Client: The target is a DUF1735 domain-containing protein from Hoylesella: MMNSIKRKTTGILMLATLLLCACVDDYTYRGASLSGEGNAFIVGNAVTTLGFRPGDPLTFTVTVQRPDSSEAGTVHLTTGSSIVTVPEAISFAKGEGRKTVTLPFQSQEATTDTVKISVAPTDASNYGITSTTYILKHYKVHHVDYVSAWFGKTWNNLEMLEAGNGNYRFTIPLTDANGKAFQPIDLYKRADGSIYVYPQDVYAARSNKGDIVALRVVGNWKGDASRLYSDADIAKVSALAGGYNSHDDAFYLNFAWYGPNYGWWGWNDEKFYFLD

The starting minibinder is: SAEELERLFKELGSAWEAHRALSEFVEEYVKKYPEDRRSVERIVPNGIGRMFYVYITEGDDDEAFRVAAEYLAENLTPRQLRELLEFKREYAKR

A model of the two together, with the target as the first chain:
Amino acid sequence: MMNSIKRKTTGILMLATLLLCACVDDYTYRGASLSGEGNAFIVGNAVTTLGFRPGDPLTFTVTVQRPDSSEAGTVHLTTGSSIVTVPEAISFAKGEGRKTVTLPFQSQEATTDTVKISVAPTDASNYGITSTTYILKHYKVHHVDYVSAWFGKTWNNLEMLEAGNGNYRFTIPLTDANGKAFQPIDLYKRADGSIYVYPQDVYAARSNKGDIVALRVVGNWKGDASRLYSDADIAKVSALAGGYNSHDDAFYLNFAWYGPNYGWWGWNDEKFYFLD
Amino acid sequence: SAEELERLFKELGSAWEAHRALSEFVEEYVKKYPEDRRSVERIVPNGIGRMFYVYITEGDDDEAFRVAAEYLAENLTPRQLRELLEFKREYAKR
């Protein structure tokens, strides 16, 4: 129901003309237009995950938009987080409706922090996203020898990234004939040393013959998998993949590999020996 | 034989269909010979993974079929191989 939206500045008009913004779902009215303030929102997703390698600048960006840019003004951001530095105010020049600011944060390697950035209530729009959550993963880099029974390959000195909360991530270093790389695989280690792998896309492309070739992975704790699953059945598969072995400083895992529309392609031991 | 398996894979028309057939074979084989589950569930998937590796890196169904057929013919027990060849002939009729 957008028919009562008052005349808007260029920012709202551009967005609303193409989509009528946001169809922010249940109401779209405002009484009087607010000049420069009170109609600000954050451009982007409600949740954003960012990864930082050792030595990366610990910063991220927030893009703020105000539909009414007819006058100079300010917009204020707030956060409940103690690790993020937020500027006192964001200044907009006359005619300036969109601005990106860089927010520094503090973090240690192998840490995941969740921070929320909000437009201050007095500046917040009734439309759009006025509060955005950032998941900030600060990686510690490990190196492993990966022994894959399924591929019949060993990849030496492969990077294994550690984020907080038991999250580990690696990428099989394969590139197809057209240069397409595999997607990363996330592992989730619990305090007891058990490791879980939830359903994840690893690769997809169209073959030279037009077939869609895809690979997905999930944990497959020995004795729990009794059949092959289609994509429609994937939620029924156990995510437990195995665990950490402290004697060998290794992940001893069992993956179920599968293709869309054809079920499981196999399950085998996947071993990761930490070098450091 | 590796040549007979390779021919049967080629009759399926794509590496993707060959992967599916092998997965279904393991399921049916384990029903018939549950005592051999651990063996067949390690060997056949290794063939699938090697086929996938070749297909991804080279984009060639025929080479993928050949590599998988050679691996399976070399590593399957005589009973597993006979059952696979019989299954593949019946599967190809579908």

Consultant: Each variant's structure and change in binding are computed predictions, not measurements.

Client: The first step is I48A. The binder's I48 rests against target W150 and W265. What happens to complex formation?

Consultant: It is predicted to be strongly disfavoured, so the starting design remains the baseline. The variant cannot be placed reliably on the target. Alanine is probably too short to fill the space beside these tryptophans.

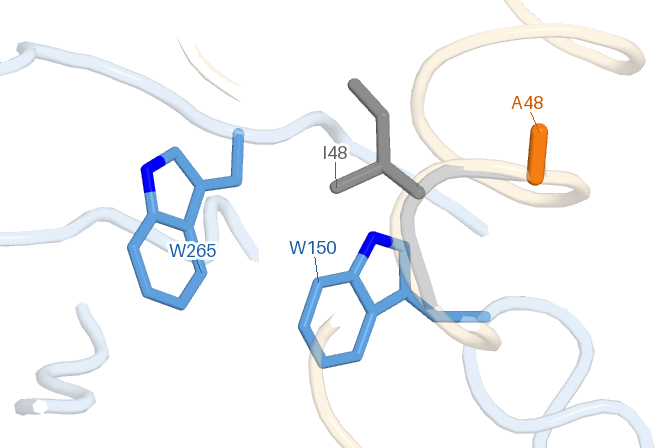
I48A laid onto the starting pose, with the old side chain gray, the new one orange, and target W150 and W265 blue. Each close-up shows one of several predicted models, with close polar atoms joined by dashes; a bond that most other predictions lack is treated as absent in the text.

Client: Binder P45 touches target G266, and its backbone hydrogen-bonds to target W150. Is P45G better, worse or a tie?

Consultant: Better, by prediction, and it becomes the baseline. Glycine keeps the hydrogen bond and gives up the G266 contact. Removing proline may relieve strain in helix 3 or ease a tight fit.

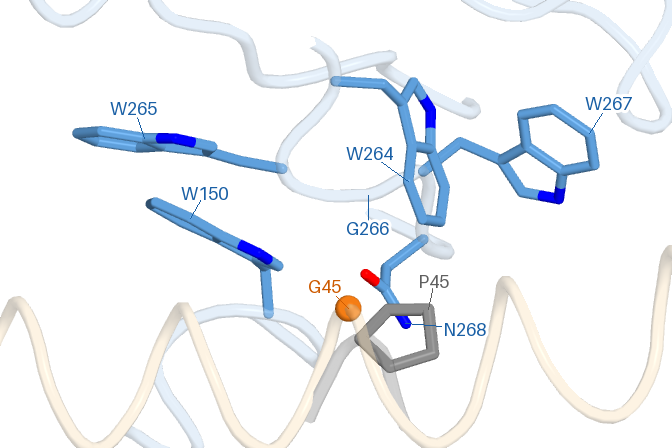
P45G beside target W150 and G266.

Client: Binder R37 only grazes target A225, S226 and R227. With R37K, is binding predicted to drop?

Consultant: No, it is predicted to stay level, and the baseline stands. Lysine hydrogen-bonds to the backbone of target G223, but a bond at the rim, competing with water, probably adds little.

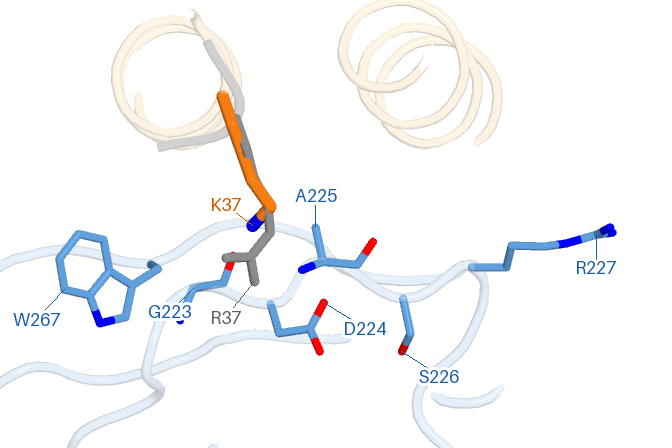
R37K near target G223, A225, S226 and R227.

Client: Binder E41 lies against target W264, while binder R50 hydrogen-bonds to the backbone of target A149. Is E41D with R50T deleterious?

Consultant: Yes, severely so in the prediction, and neither is kept. Aspartate contacts target W264 and W267, while threonine loses the A149 bond and only skims target W150. Losing arginine's reach may be the cost, but neither substitution is tested alone.

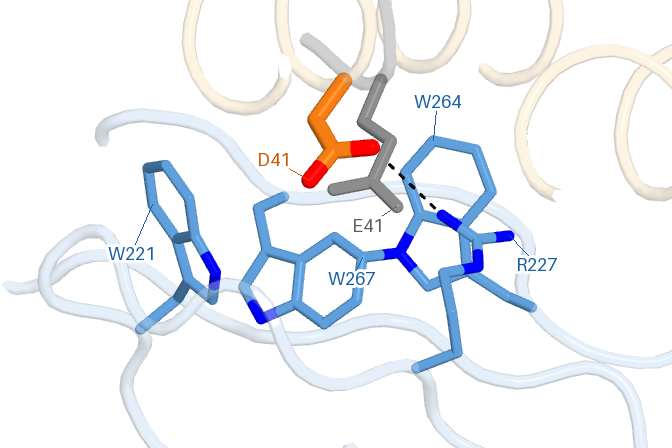
E41D beside target W264 and W267.

Client: Binder W16 contacts target V213, Y262 and W265, and binder N46 hydrogen-bonds to target N268. Does W16E with N46A improve, impair or maintain binding?

Consultant: It is expected to improve binding, and both join the baseline. Glutamate still touches Y262 but sits near the like charge of target D211. Alanine loses the N268 bond and just brushes target A149 and W150. These contacts don't explain the gain. Alanine's preference for helices might help, though the credit belongs to the pair.

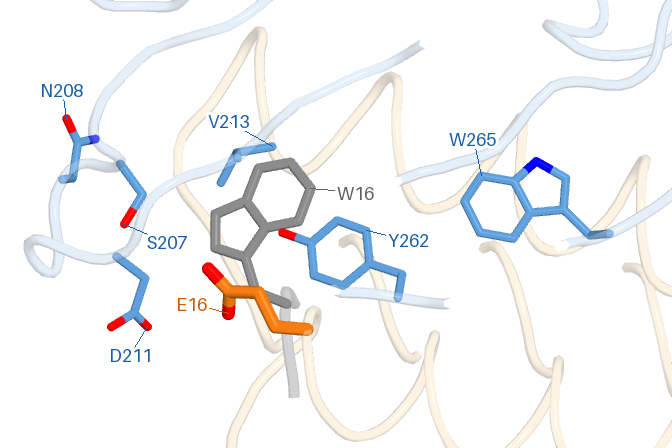
W16E among target D211, V213, Y262 and W265.

Client: Binder R38 leans on target K222 and hydrogen-bonds to its backbone. How does R38G affect complex formation?

Consultant: It is predicted to leave it unaffected, so R38 stays. Glycine makes no lasting contact with the target, suggesting that the K222 interaction is dispensable.

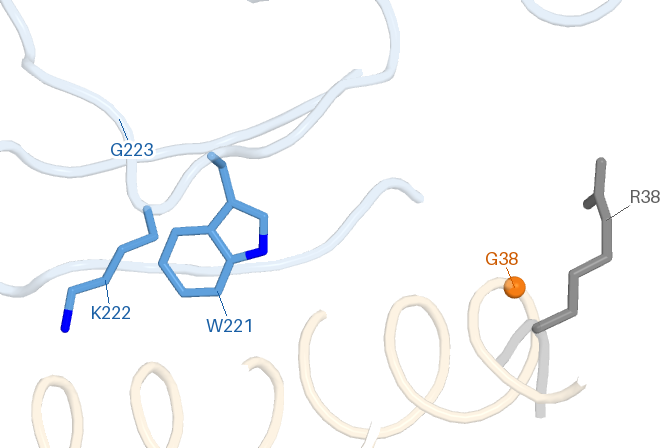
R38G near target W221, K222 and G223.

Client: Binder Y53 lies across target F151, K153 and L174. How would you tag Y53Q?

Consultant: A predicted tie, leaving the baseline unchanged. Glutamine loses L174 but still meets F151 and K153, so this patch apparently doesn't require an aromatic ring.

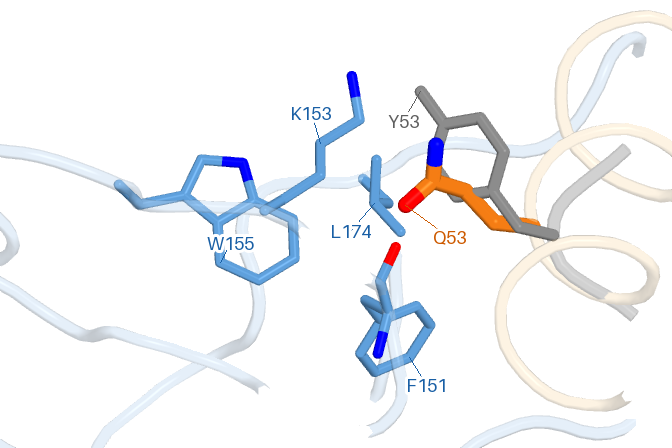
Y53Q beside target F151, K153 and L174.

Client: Binder I56 touches target F182 and Y203 and shares a backbone hydrogen bond with target A177. Assuming I56L, does binding fall?

Consultant: No, it is expected to hold steady, and I56 stays. Leucine loses that bond but keeps both aromatic neighbours and adds target L174 and D176. The wider packing may offset the loss.

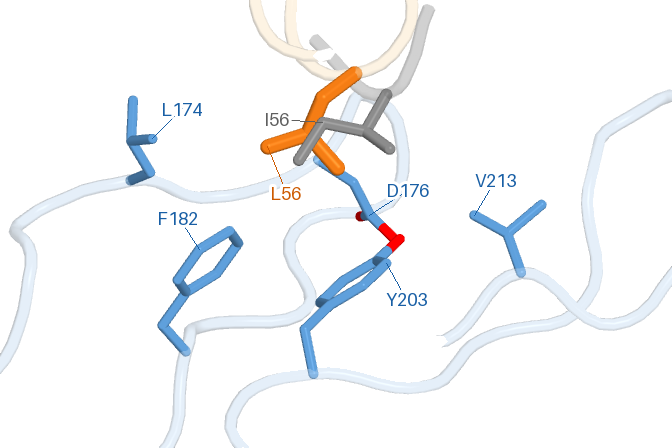
I56L among target L174, D176, F182 and Y203.

Client: Binder I48 sits against target W265, and binder G49 scarcely reaches target W150 and F151. Is I48R with G49A harmful to binding?

Consultant: Yes, it is predicted to be harmful, so the baseline holds. Arginine keeps W265 and hydrogen-bonds to the backbone of target W264. Alanine presses on W150, which loses its contact with binder F52. Either a charge among aromatic rings or crowding by the added methyl group could be responsible.

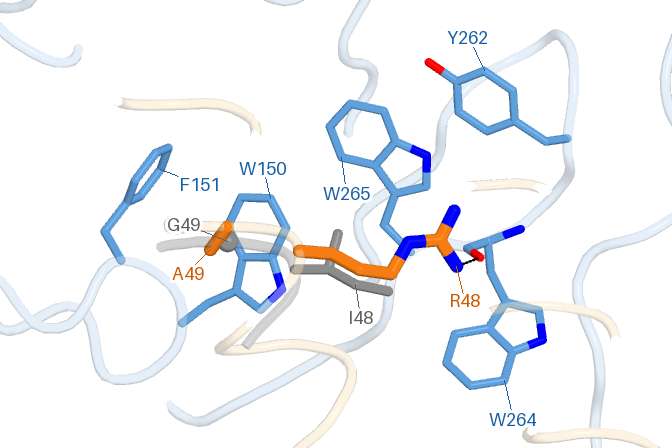
I48R and G49A near target W150, F151, W264 and W265.

Client: Binder Y55 contacts target V213. What is your estimate for Y55L?

Consultant: It likely maintains predicted binding, and is not carried forward. Leucine has no consistent partner on the target, which suggests that the tyrosine's contact contributes little.

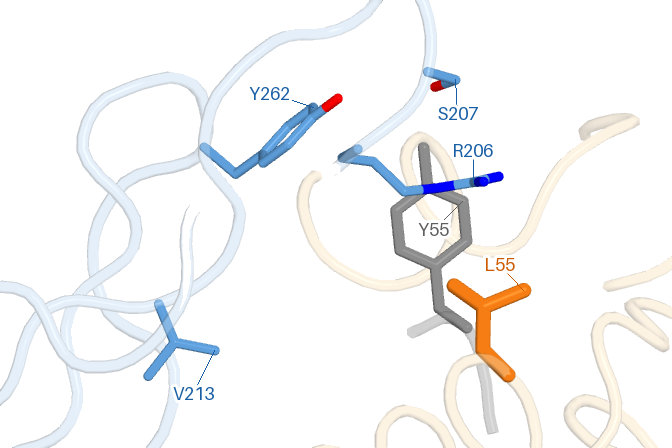
Y55L near target S207 and V213.

Client: Binder R42 rests on target W267, and the backbone of binder G45 hydrogen-bonds to target W150. What does R42I with G45E do to complex formation?

Consultant: It is predicted to be heavily disfavoured, and both are set aside. Isoleucine leaves W267 and hardly reaches target N268. Glutamate keeps the W150 bond, touches target W264 and G266, and hydrogen-bonds to W267. Burying a charge in this tight spot may cost more than those bonds repay, although R42I could share the blame.

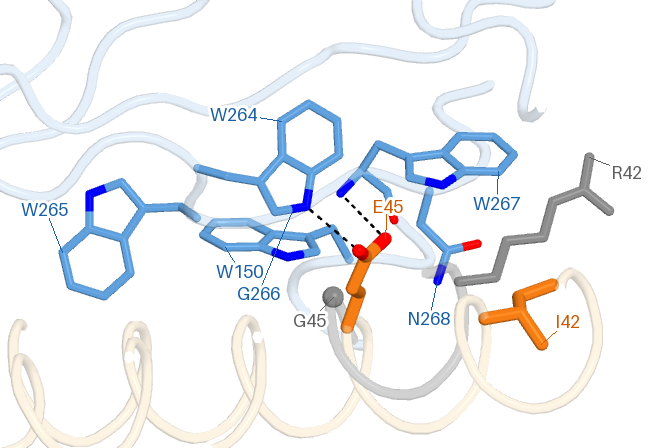
G45E and R42I beside target W150, G266, W267 and N268.

Client: The next step pairs R42I with A46V. Binder R42 touches target W267, while binder A46 brushes target A149 and W150. Better, worse or tie?

Consultant: Worse, as modelled, so neither is kept. The isoleucine's backbone hydrogen-bonds to target N268, but the W267 contact goes, and valine makes only glancing contacts. Both variants containing R42I fare badly, hinting that arginine matters here. However, R42I never appears alone, and valine also suits a helix less well than alanine.

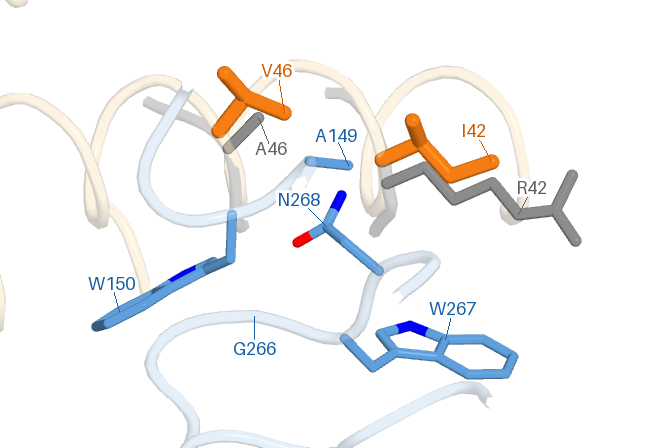
R42I and A46V near target A149, W150, W267 and N268.

Client: Binder R37 now sits near the like charge of target R227, and binder I48 contacts target W265. Suppose R37G and I48V are introduced. Does binding drop?

Consultant: No, it is predicted to stay about level, and the baseline remains. Glycine has no stable target contact, while valine still reaches W265. Given the result with alanine, position 48 seems to need some hydrophobic bulk, and valine may supply enough.

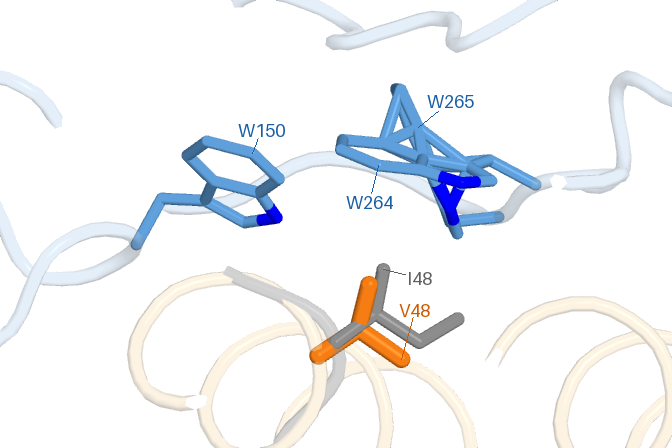
I48V beside target W150, W264 and W265.

Client: Binder E16 touches target Y262 and lies near target D211. Is E16G deleterious?

Consultant: No, it is predicted to be neutral, and E16 stays. Glycine only skims Y262. Lost packing may balance relief from charge repulsion, or the glutamate may simply contribute little.

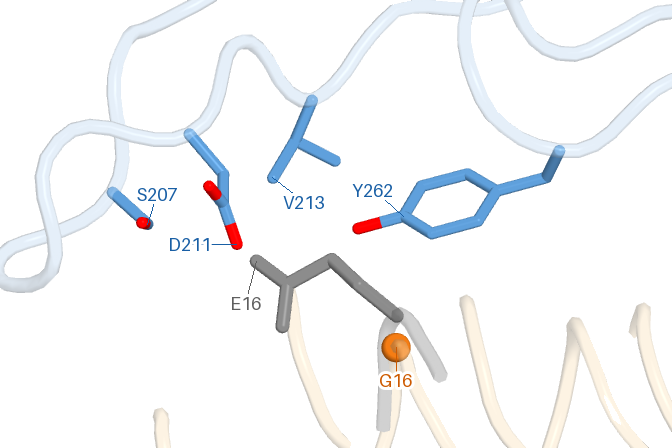
E16G near target D211 and Y262.

Client: Binder H19 lies against target Y262 and W265. Would H19F improve, impair or maintain binding?

Consultant: It likely improves predicted binding, and becomes the baseline. Phenylalanine keeps only W265, where a larger, nonpolar ring probably suits the tryptophan better than histidine does. Elsewhere, binder E41 shifts from target W264 to W267.

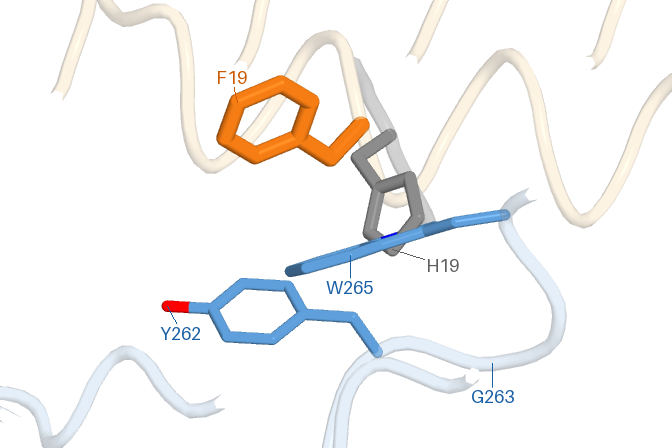
H19F beside target Y262, G263 and W265.

Client: Which design ranks best overall?

Consultant: The one carrying W16E, H19F, P45G and N46A. It is predicted to bind far better than the start, with a confidently modelled interface: SAEELERLFKELGSAEEAFRALSEFVEEYVKKYPEDRRSVERIVGAGIGRMFYVYITEGDDDEAFRVAAEYLAENLTPRQLRELLEFKREYAKR

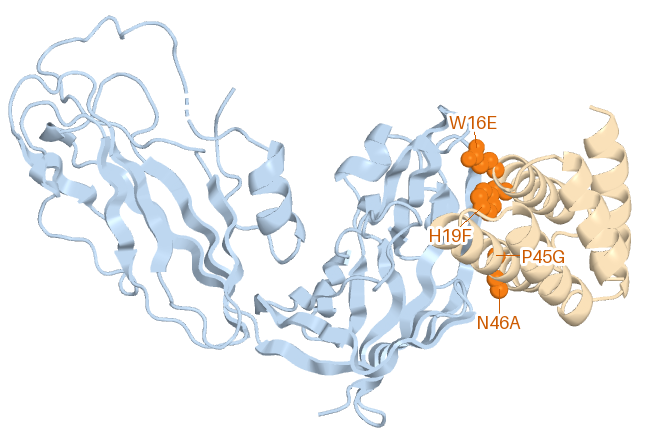
The final complex, with the target pale blue, the binder pale orange, and side chains that differ from the start as orange spheres.

Client: What does this target want from a binder?

Consultant: The predictions favour nonpolar side chains against target W150 and W265. On the binder, that means phenylalanine at 19 and isoleucine, or perhaps valine, at 48. Binder F52 touches both tryptophans and looks central, though it is never varied. Isoleucine or leucine at 56 covers target F182 and Y203.

Where helix 3 runs close to the target, the predictions favour small binder residues: glycine at 45 and, less certainly, alanine at 46 and glycine at 49. Binder E41, R42 and R50 seem worth keeping, although that evidence comes only from paired substitutions. Binder positions 16, 37, 38, 53 and 55 tolerate the replacements tried.

The predictions argue against alanine at 48 and proline at 45, and probably against glutamate at 45 or arginine at 48, even though those charged side chains add hydrogen bonds.